The binder covers a largely helical surface on an RNase III domain-containing protein from Penicillium. A run of exposed hydrophobic side chains extends across the site, with a basic patch at one end and aromatic residues beside an acidic loop at the other. All structures and binding effects here are computed, not measured in the laboratory.

Target sequence: MEELQDRLGYHFNSTPLLEEALHPAGTRPLQGNKRLALVGDSVLSTSLLDEWYDTEDGDHILRKNACNKHLSCKGEACELDDFITGQPAQKGEITNGTRATTVEAILGAVWIDSGKNIHAVDRVKANLGIDR

Starting binder, a 74-residue minibinder: SFDAAMQRVRRLVRDFVNRPPREPEEEEAGYKDVKDLFIELMRSADRTEESRRALRELGSEMIDLAEALLERNQ

Predicted starting complex, target first:
């Protein structure tokens, strides 16, 4: 947990919130991290609006924001799979969708835990390499 | 038009808050409707500061919606 927070560049005031973000849907609780991921998706989209609005490359930035493959790739590079809990007994690979949702849930958790601090979210976004 | 899409997004958010979904599927569908319109608005924006400010306001409304969903069922 501490190592993950070091990689993210954010240390949670409420560690249970990070634990919730790392727990995908389909186990207990059944919803898992889905609602946190909606918060993260909305915050990420708003953050990218400011970056997008000042550039000629808006379509490219939108594709990154909407792309599960991109978010999953960045989560994999940050070794998120080691921290994701509640996976099915199936030995299969964590799906791109599950990993992407977890990345979004982490961003949502940072937003909430920081008291709606967009700069904290942007730092985690940068540390995850989502901007790239 | 941009103004019409803006008013539609605001109405969707208001309706969602006033008539909360009963099922998780409705919850996700409602959010997706708002998100799809937000993306379309971003694509159609005329790059003025007026439009940028309006999109920031919609972004805040979308965040508020997601937070309300999180809090209501926690």
């Amino acid at each position: 947990m501490e190592e993950l927070q070091d990689r993210l560049g954010y240390h949670f005031n409420s560690t249970p919130l990070l634990e919730e973000a790392l727990h995908p849907a389909g186990t207990r609780p059944l919803q898992g991290n889905k609602r946190l991921a909606l918060v993260g998706d909305s915050v990420l989209s708003t953050s990218l609006l400011d970056e997008w609005y000042d550039t000629e490359d808006g379509d490219h930035i939108l594709r990154k924001n909407a792309c599960n493959k991109h978010l999953s790739c960045k989560g994999e590079a940050c070794e998120l799979d080691d921290f994701i809990t509640g996976q099915p007994a199936q030995k299969g690979e964590i799906t791109n969708g599950t990993r992407a949702t977890t990345v979004e849930a982490i961003l949502g958790a940072v937003w909430i835990d920081s008291g709606k601090n967009i700069h904290a979210v942007d730092r985690v976004k940068a540390n995850l390499g989502i901007d790239r | 038009s941009f103004d019409a899409a803006m008013q539609r997004v605001r109405r969707l958010v208001r309706d969602f808050v006033n008539r909360p979904p009963r099922e998780p599927e409705e919850e996700e569908a409602g959010y997706k409707d708002v998100k799809d319109l937000f993306i379309e608005l971003m694509r159609s924006a005329d790059r003025t500061e007026e439009s940028r400010r309006a999109l920031r306001e919609l972004g805040s409304e979308m965040i508020d919606l997601a937070e309300a969903l999180l809090e209501r069922n926690q």

The binder engages through its second and third helices and the loop between them. On helix 2, E27 and E28 pair with the target's R35 and K34, while Y31 and K35 meet target D41. On helix 3, I63, A66 and L70 cover the target's L38, V39, V43 and W111, and R52 and R56 pair with target D50. Each mutant is built on and compared with the best design so far, which I call the reference.

For this binder, E49P with D64G is predicted to help binding. Neither original side chain, both on helix 3, holds a steady contact with the target. P49 now rests against target Y53, whereas G64 still touches nothing. Proline suits the start of a helix and offers a nonpolar ring to the tyrosine, so it is the likelier contributor, though the pair is not separated. Elsewhere, binder F38 gains contact with target L49. Both mutations enter the reference.

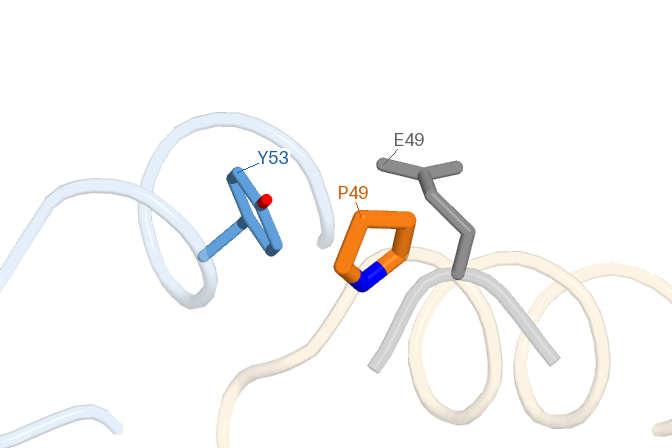
E49P beside target Y53, with the old side chain gray, the new one orange and target residues blue. Throughout, dashed lines are the polar contacts of just the one model drawn; only those that persist from model to model count as bonds in the text.

The E28F, R47I mutant has a predicted affinity similar to the reference. Binder E28 gives up salt bridges to target K34 and R35, but the phenylalanine lies along both and reaches Q31 and L38. In the binder's loop, R47 hydrogen bonds to the backbone of target W52, T55 and E56; isoleucine only leans on Y53 and E56. Nonpolar contact may be making up for lost polar bonds. The reference stays.

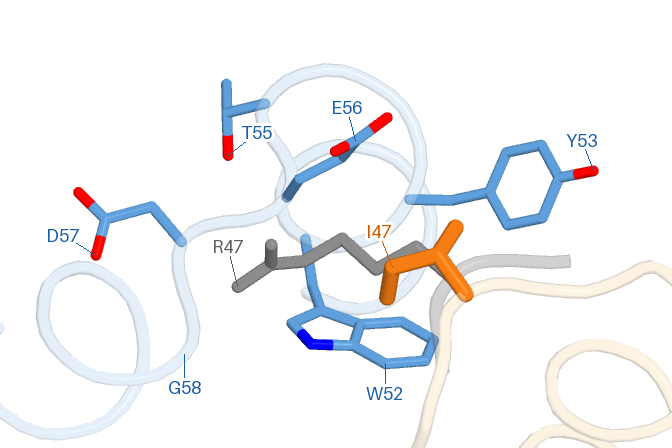
R47I with the target segment from W52 to G58.

As a variant of the reference, P24R with Y31H is a weaker predicted binder. On helix 2, P24 sits against target Q31, which arginine only grazes. Y31 lies across target L38, D41 and S42, hydrogen bonding to D41 and the nearby backbone. Histidine retains the L38 contact and a hydrogen bond to S42 but loses D41. The smaller, more polar ring probably fills this spot less well, although P24R may share the cost.

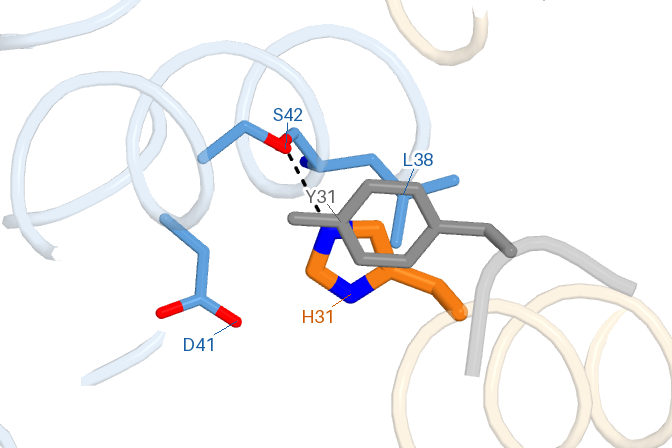
Y31H with target L38, D41 and S42.

Combining E28L and R47P is expected to hinder binding. Leucine loses the salt bridges at binder position 28 and touches only target L38, much less than phenylalanine covered. Proline contacts target W52 and E56 but cannot donate the arginine's hydrogen bonds, and it restricts the loop backbone. Here the polar losses seem to go uncompensated.

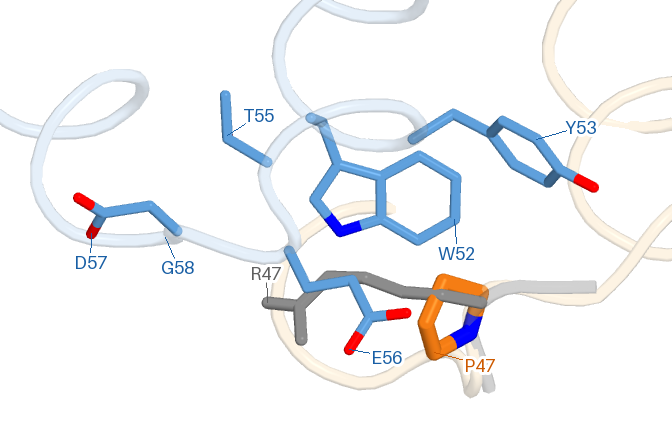
R47P with the target segment from W52 to G58.

For R52K with I63F, predicted affinity is far lower than the reference. In the reference, binder R52 pairs with target D50 and lies against Y53, while I63 nestles among target S42, V43 and W111. The mutant cannot be placed reliably on the target, so there are no new contacts to read. Lysine preserves the charge, which makes crowding by the phenylalanine ring my first suspicion.

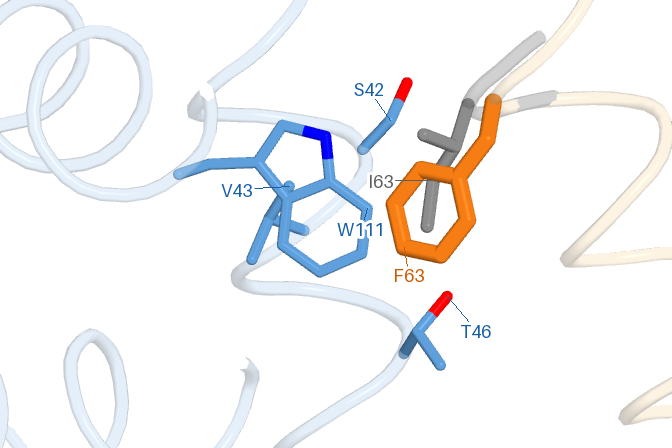
I63F with target S42, V43, T46 and W111.

The R47A, A66Y mutant is modelled as a much weaker binder. Alanine at 47 drops the hydrogen bonds to the target backbone and keeps only a contact with Y53. On helix 3, A66 sits close against target L38 and V39; tyrosine contacts L38 and S42 instead, and binder Y31 loses its hold on S42. Since the arginine could be replaced in the isoleucine mutant, I suspect the bulky ring at 66 is disturbing a tight fit.

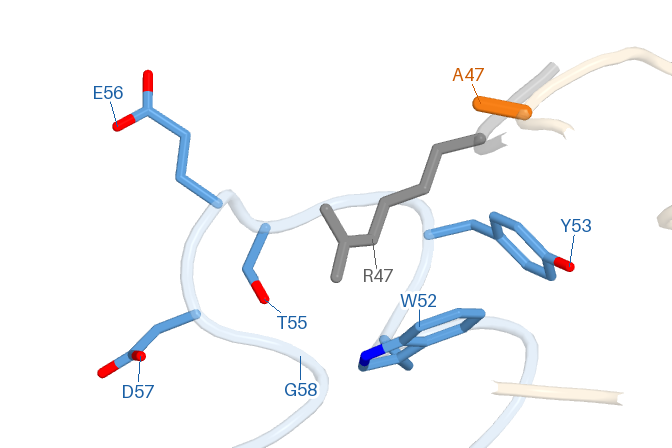
R47A with the target segment from W52 to G58.

E28D together with Y31F is predicted to be binding-neutral. The shorter acid keeps the salt bridge to target R35 and loses the one to K34. Phenylalanine stays on target L38 but gives up the tyrosine's hydrogen bonds and its contacts with D41 and S42. Set beside the histidine result, this suggests that a hydrophobic ring at binder position 31 matters more than the hydroxyl. Neither mutation is kept.

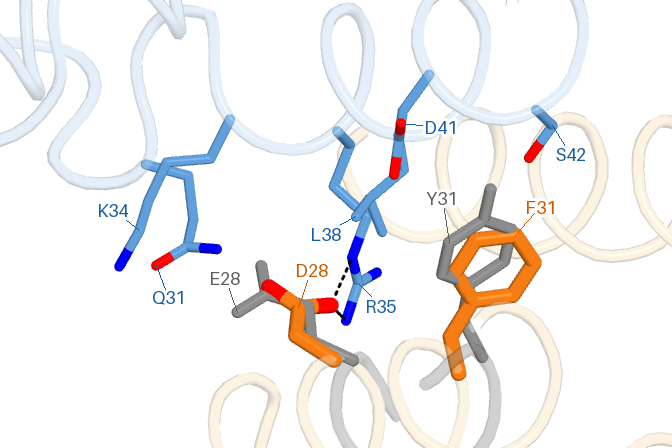
Y31F and E28D with target Q31, K34, R35, L38, D41 and S42.

With I63Y and A66Y, computed affinity falls far below the reference. These binder positions lie on the same face of helix 3, normally covering target V43 and W111 and target L38 and V39, respectively. No dependable binding mode emerges with tyrosine at both. Two large rings probably prevent the helix from settling onto the target.

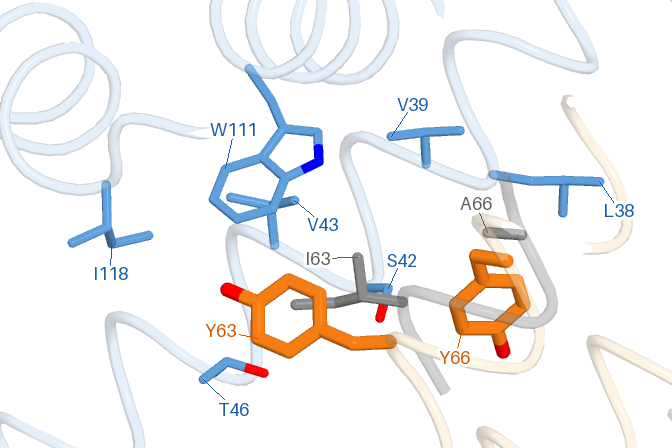
I63Y and A66Y with target L38, V39, S42, V43, T46, W111 and I118.

Pairing R47Y with L69E gives a much weaker predicted binder. The mutations replace the loop arginine that bonds to the target backbone and a helix 3 leucine that lies against target R35. Again the placement is too uncertain to interpret. Glutamate might seem a good partner for R35, but the leucine's nonpolar contact may be what counts there; a poorly fitting tyrosine in the loop could equally be responsible.

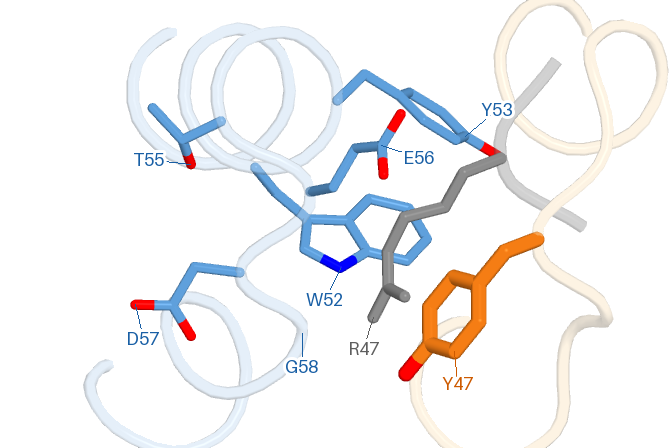
R47Y with the target segment from W52 to G58.

For this binder, I63F with E67W is predicted to hinder binding severely. Binder E67 normally hydrogen bonds to target W111 and forms a salt bridge with K116, just beside the I63 contact. Tryptophan cannot supply that charge, and the model finds no convincing arrangement for the complex. An aromatic residue at 63 has now accompanied this result with three different partners, which implicates its bulk and leaves the cost of E67W unresolved.

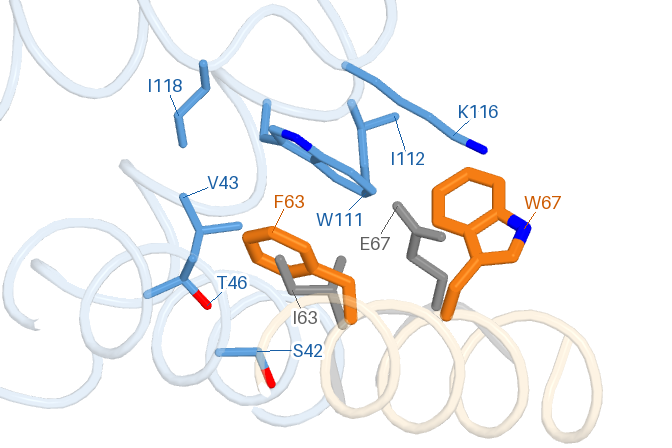
I63F and E67W with target S42, V43, T46, W111, I112, K116 and I118.

The R43E, R52K mutant matches the reference in predicted affinity. At the end of helix 2, R43 forms a salt bridge with target D59, whereas glutamate makes no steady contact, so that bridge appears dispensable. K52 preserves both the pairing with target D50 and the contact with Y53. Its tolerance here points further to I63F as the problem in the earlier combination. The reference is unchanged.

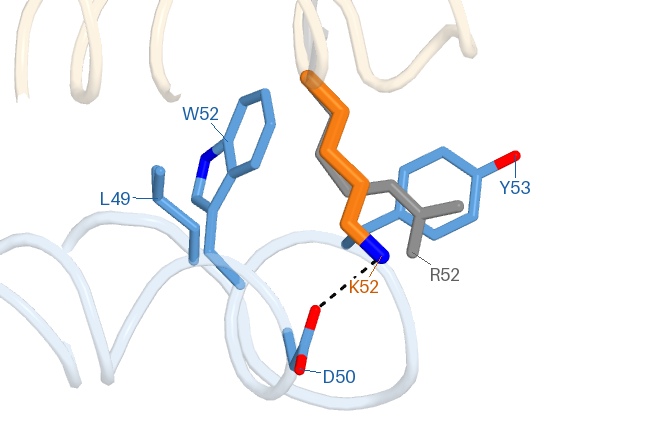
R52K with target L49, D50, W52 and Y53.

As a variant of the reference, E25D with K35R is expected to bind about equally well. Binder E25 has no steady contact, and aspartate merely brushes target K34. At binder position 35, arginine keeps the lysine's salt bridge to target D41 and lies against that residue, but loses the hydrogen bond to S45. Either positive side chain seems to serve, and these mutations are not carried forward.

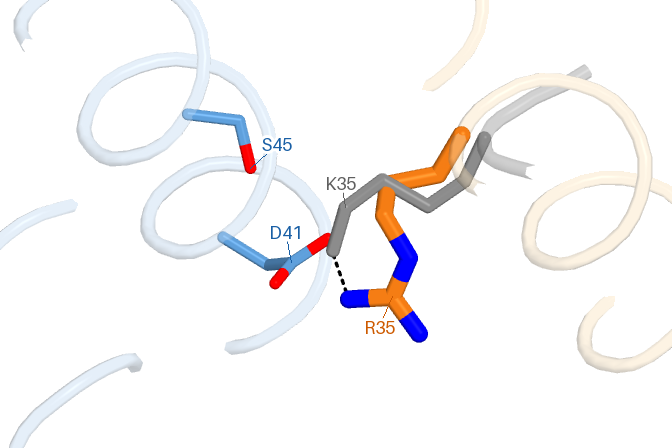
K35R with target D41 and S45.

Y31E with N73L is predicted to hinder binding greatly. Near the binder's C terminus, leucine turns a glancing contact with target R35 into a fuller one. Glutamate at 31, however, retains none of the tyrosine's contacts, and binder P24 and F38 lose contacts as well. Removing the ring from target L38 and introducing a negative charge near D41 is the likely cause, consistent with phenylalanine being tolerated.

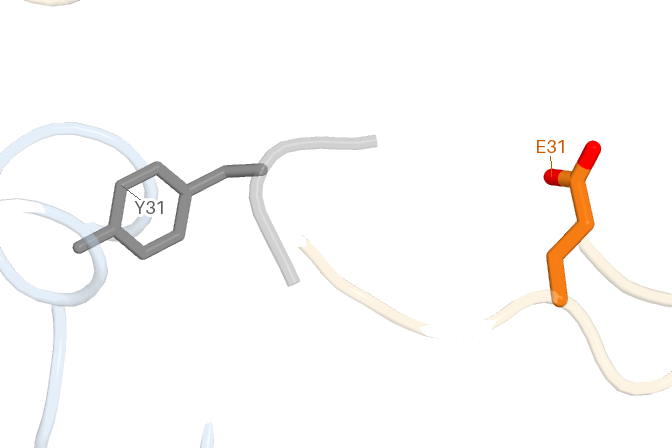
Y31E, with the old binder laid onto the new pose and no target residue near enough to draw.

For V9I with L70A, computed affinity is similar to the reference. Binder position 9, on helix 1, has no steady target contact with either side chain. L70 spans target R35, L36 and V39, while alanine reaches only R35, and the binder's E27 and E28 lose their salt bridges to that arginine. The contacts do not explain why these losses cost so little. The reference stands.

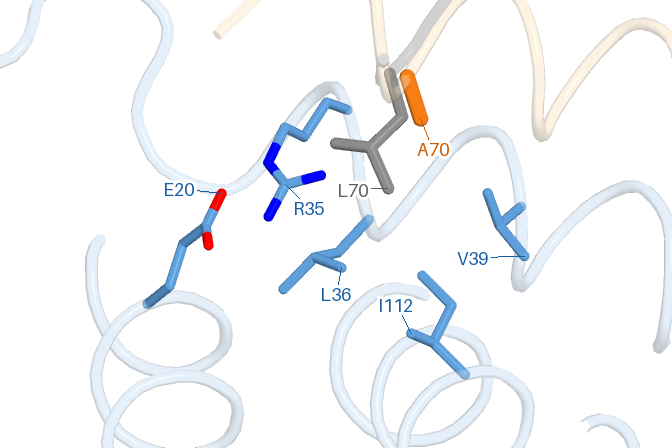
L70A with target E20, R35, L36, V39 and I112.

The E28R, G59A mutant is a far weaker binder in the prediction. Arginine at binder position 28 hydrogen bonds to target Q31 and contacts L38, but places a positive charge beside K34, where there was a salt bridge. On helix 3, G59 just skims target T46, and alanine presses against it, while binder F38 loses target S45 and L49. Charge repulsion and a methyl group wedged into a close approach are both plausible causes.

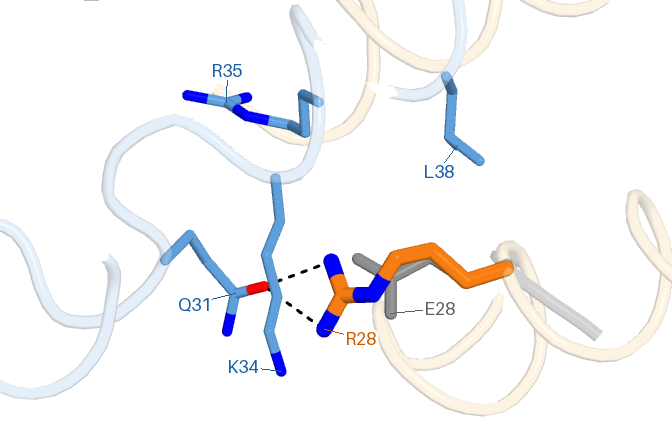
E28R with target Q31, K34, R35 and L38.

For this binder, R43A with L69I is predicted to help binding. Alanine gives up the salt bridge to target D59 and only brushes L62. Isoleucine loses the backbone hydrogen bond that L69 made to target R35, but stays against that residue and adds L38. Because losing the D59 bridge brought no gain in the glutamate mutant, a better hydrophobic fit at 69 is an attractive explanation, though alanine's helix preference could also contribute. Both mutations are kept.

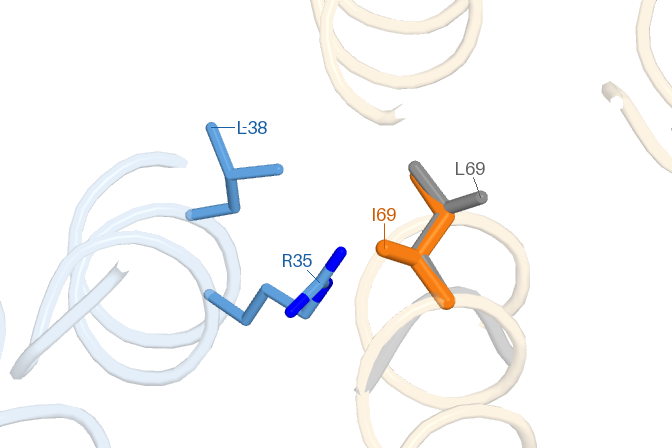
L69I with target R35 and L38.

This mutant is the best design of the run. It carries R43A, E49P, D64G and L69I, has a confidently modelled interface, and is predicted to bind better than the starting binder.

Final sequence: SFDAAMQRVRRLVRDFVNRPPREPEEEEAGYKDVKDLFIELMASADRTPESRRALRELGSEMIGLAEAILERNQ

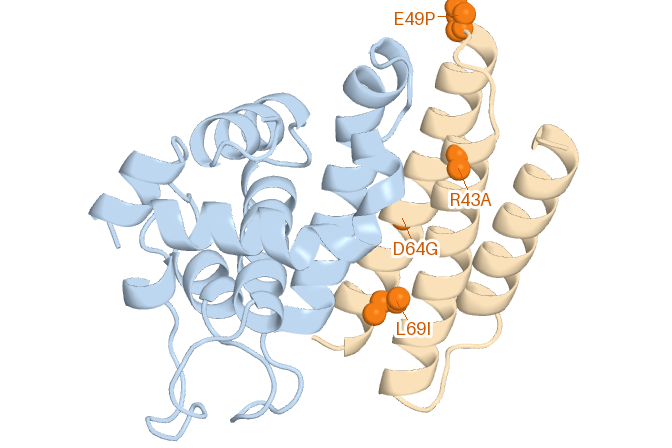
The final complex, with the target pale blue, the binder pale orange and side chains that differ from the start as orange spheres.

Since the mutations came in pairs, preferences at single positions remain inferences. The predictions favor a binder whose helix 3 fits closely over target L38, V39, V43 and W111, with a compact aliphatic residue such as isoleucine at 63 and a small one such as alanine at 66. On helix 2, they favor tyrosine or phenylalanine at 31 over target L38, and a positive side chain at 35 for target D41. Near target Y53 and D50, the favored design has proline at 49 and arginine at 52, where lysine also serves. Isoleucine at 69 accompanies the best prediction, as do the untouched salt bridges from binder R56 and E67 to target D50 and K116.

Binder positions 43 and 70 appear forgiving. Glutamate at 28 and arginine at 47 remain the safer choices, although some replacements are tolerated. The predictions argue against aromatic bulk at 63 or 66 and an acid at 31, and, less firmly, against a positive charge at 28, anything larger than glycine at 59, and an acid at 69.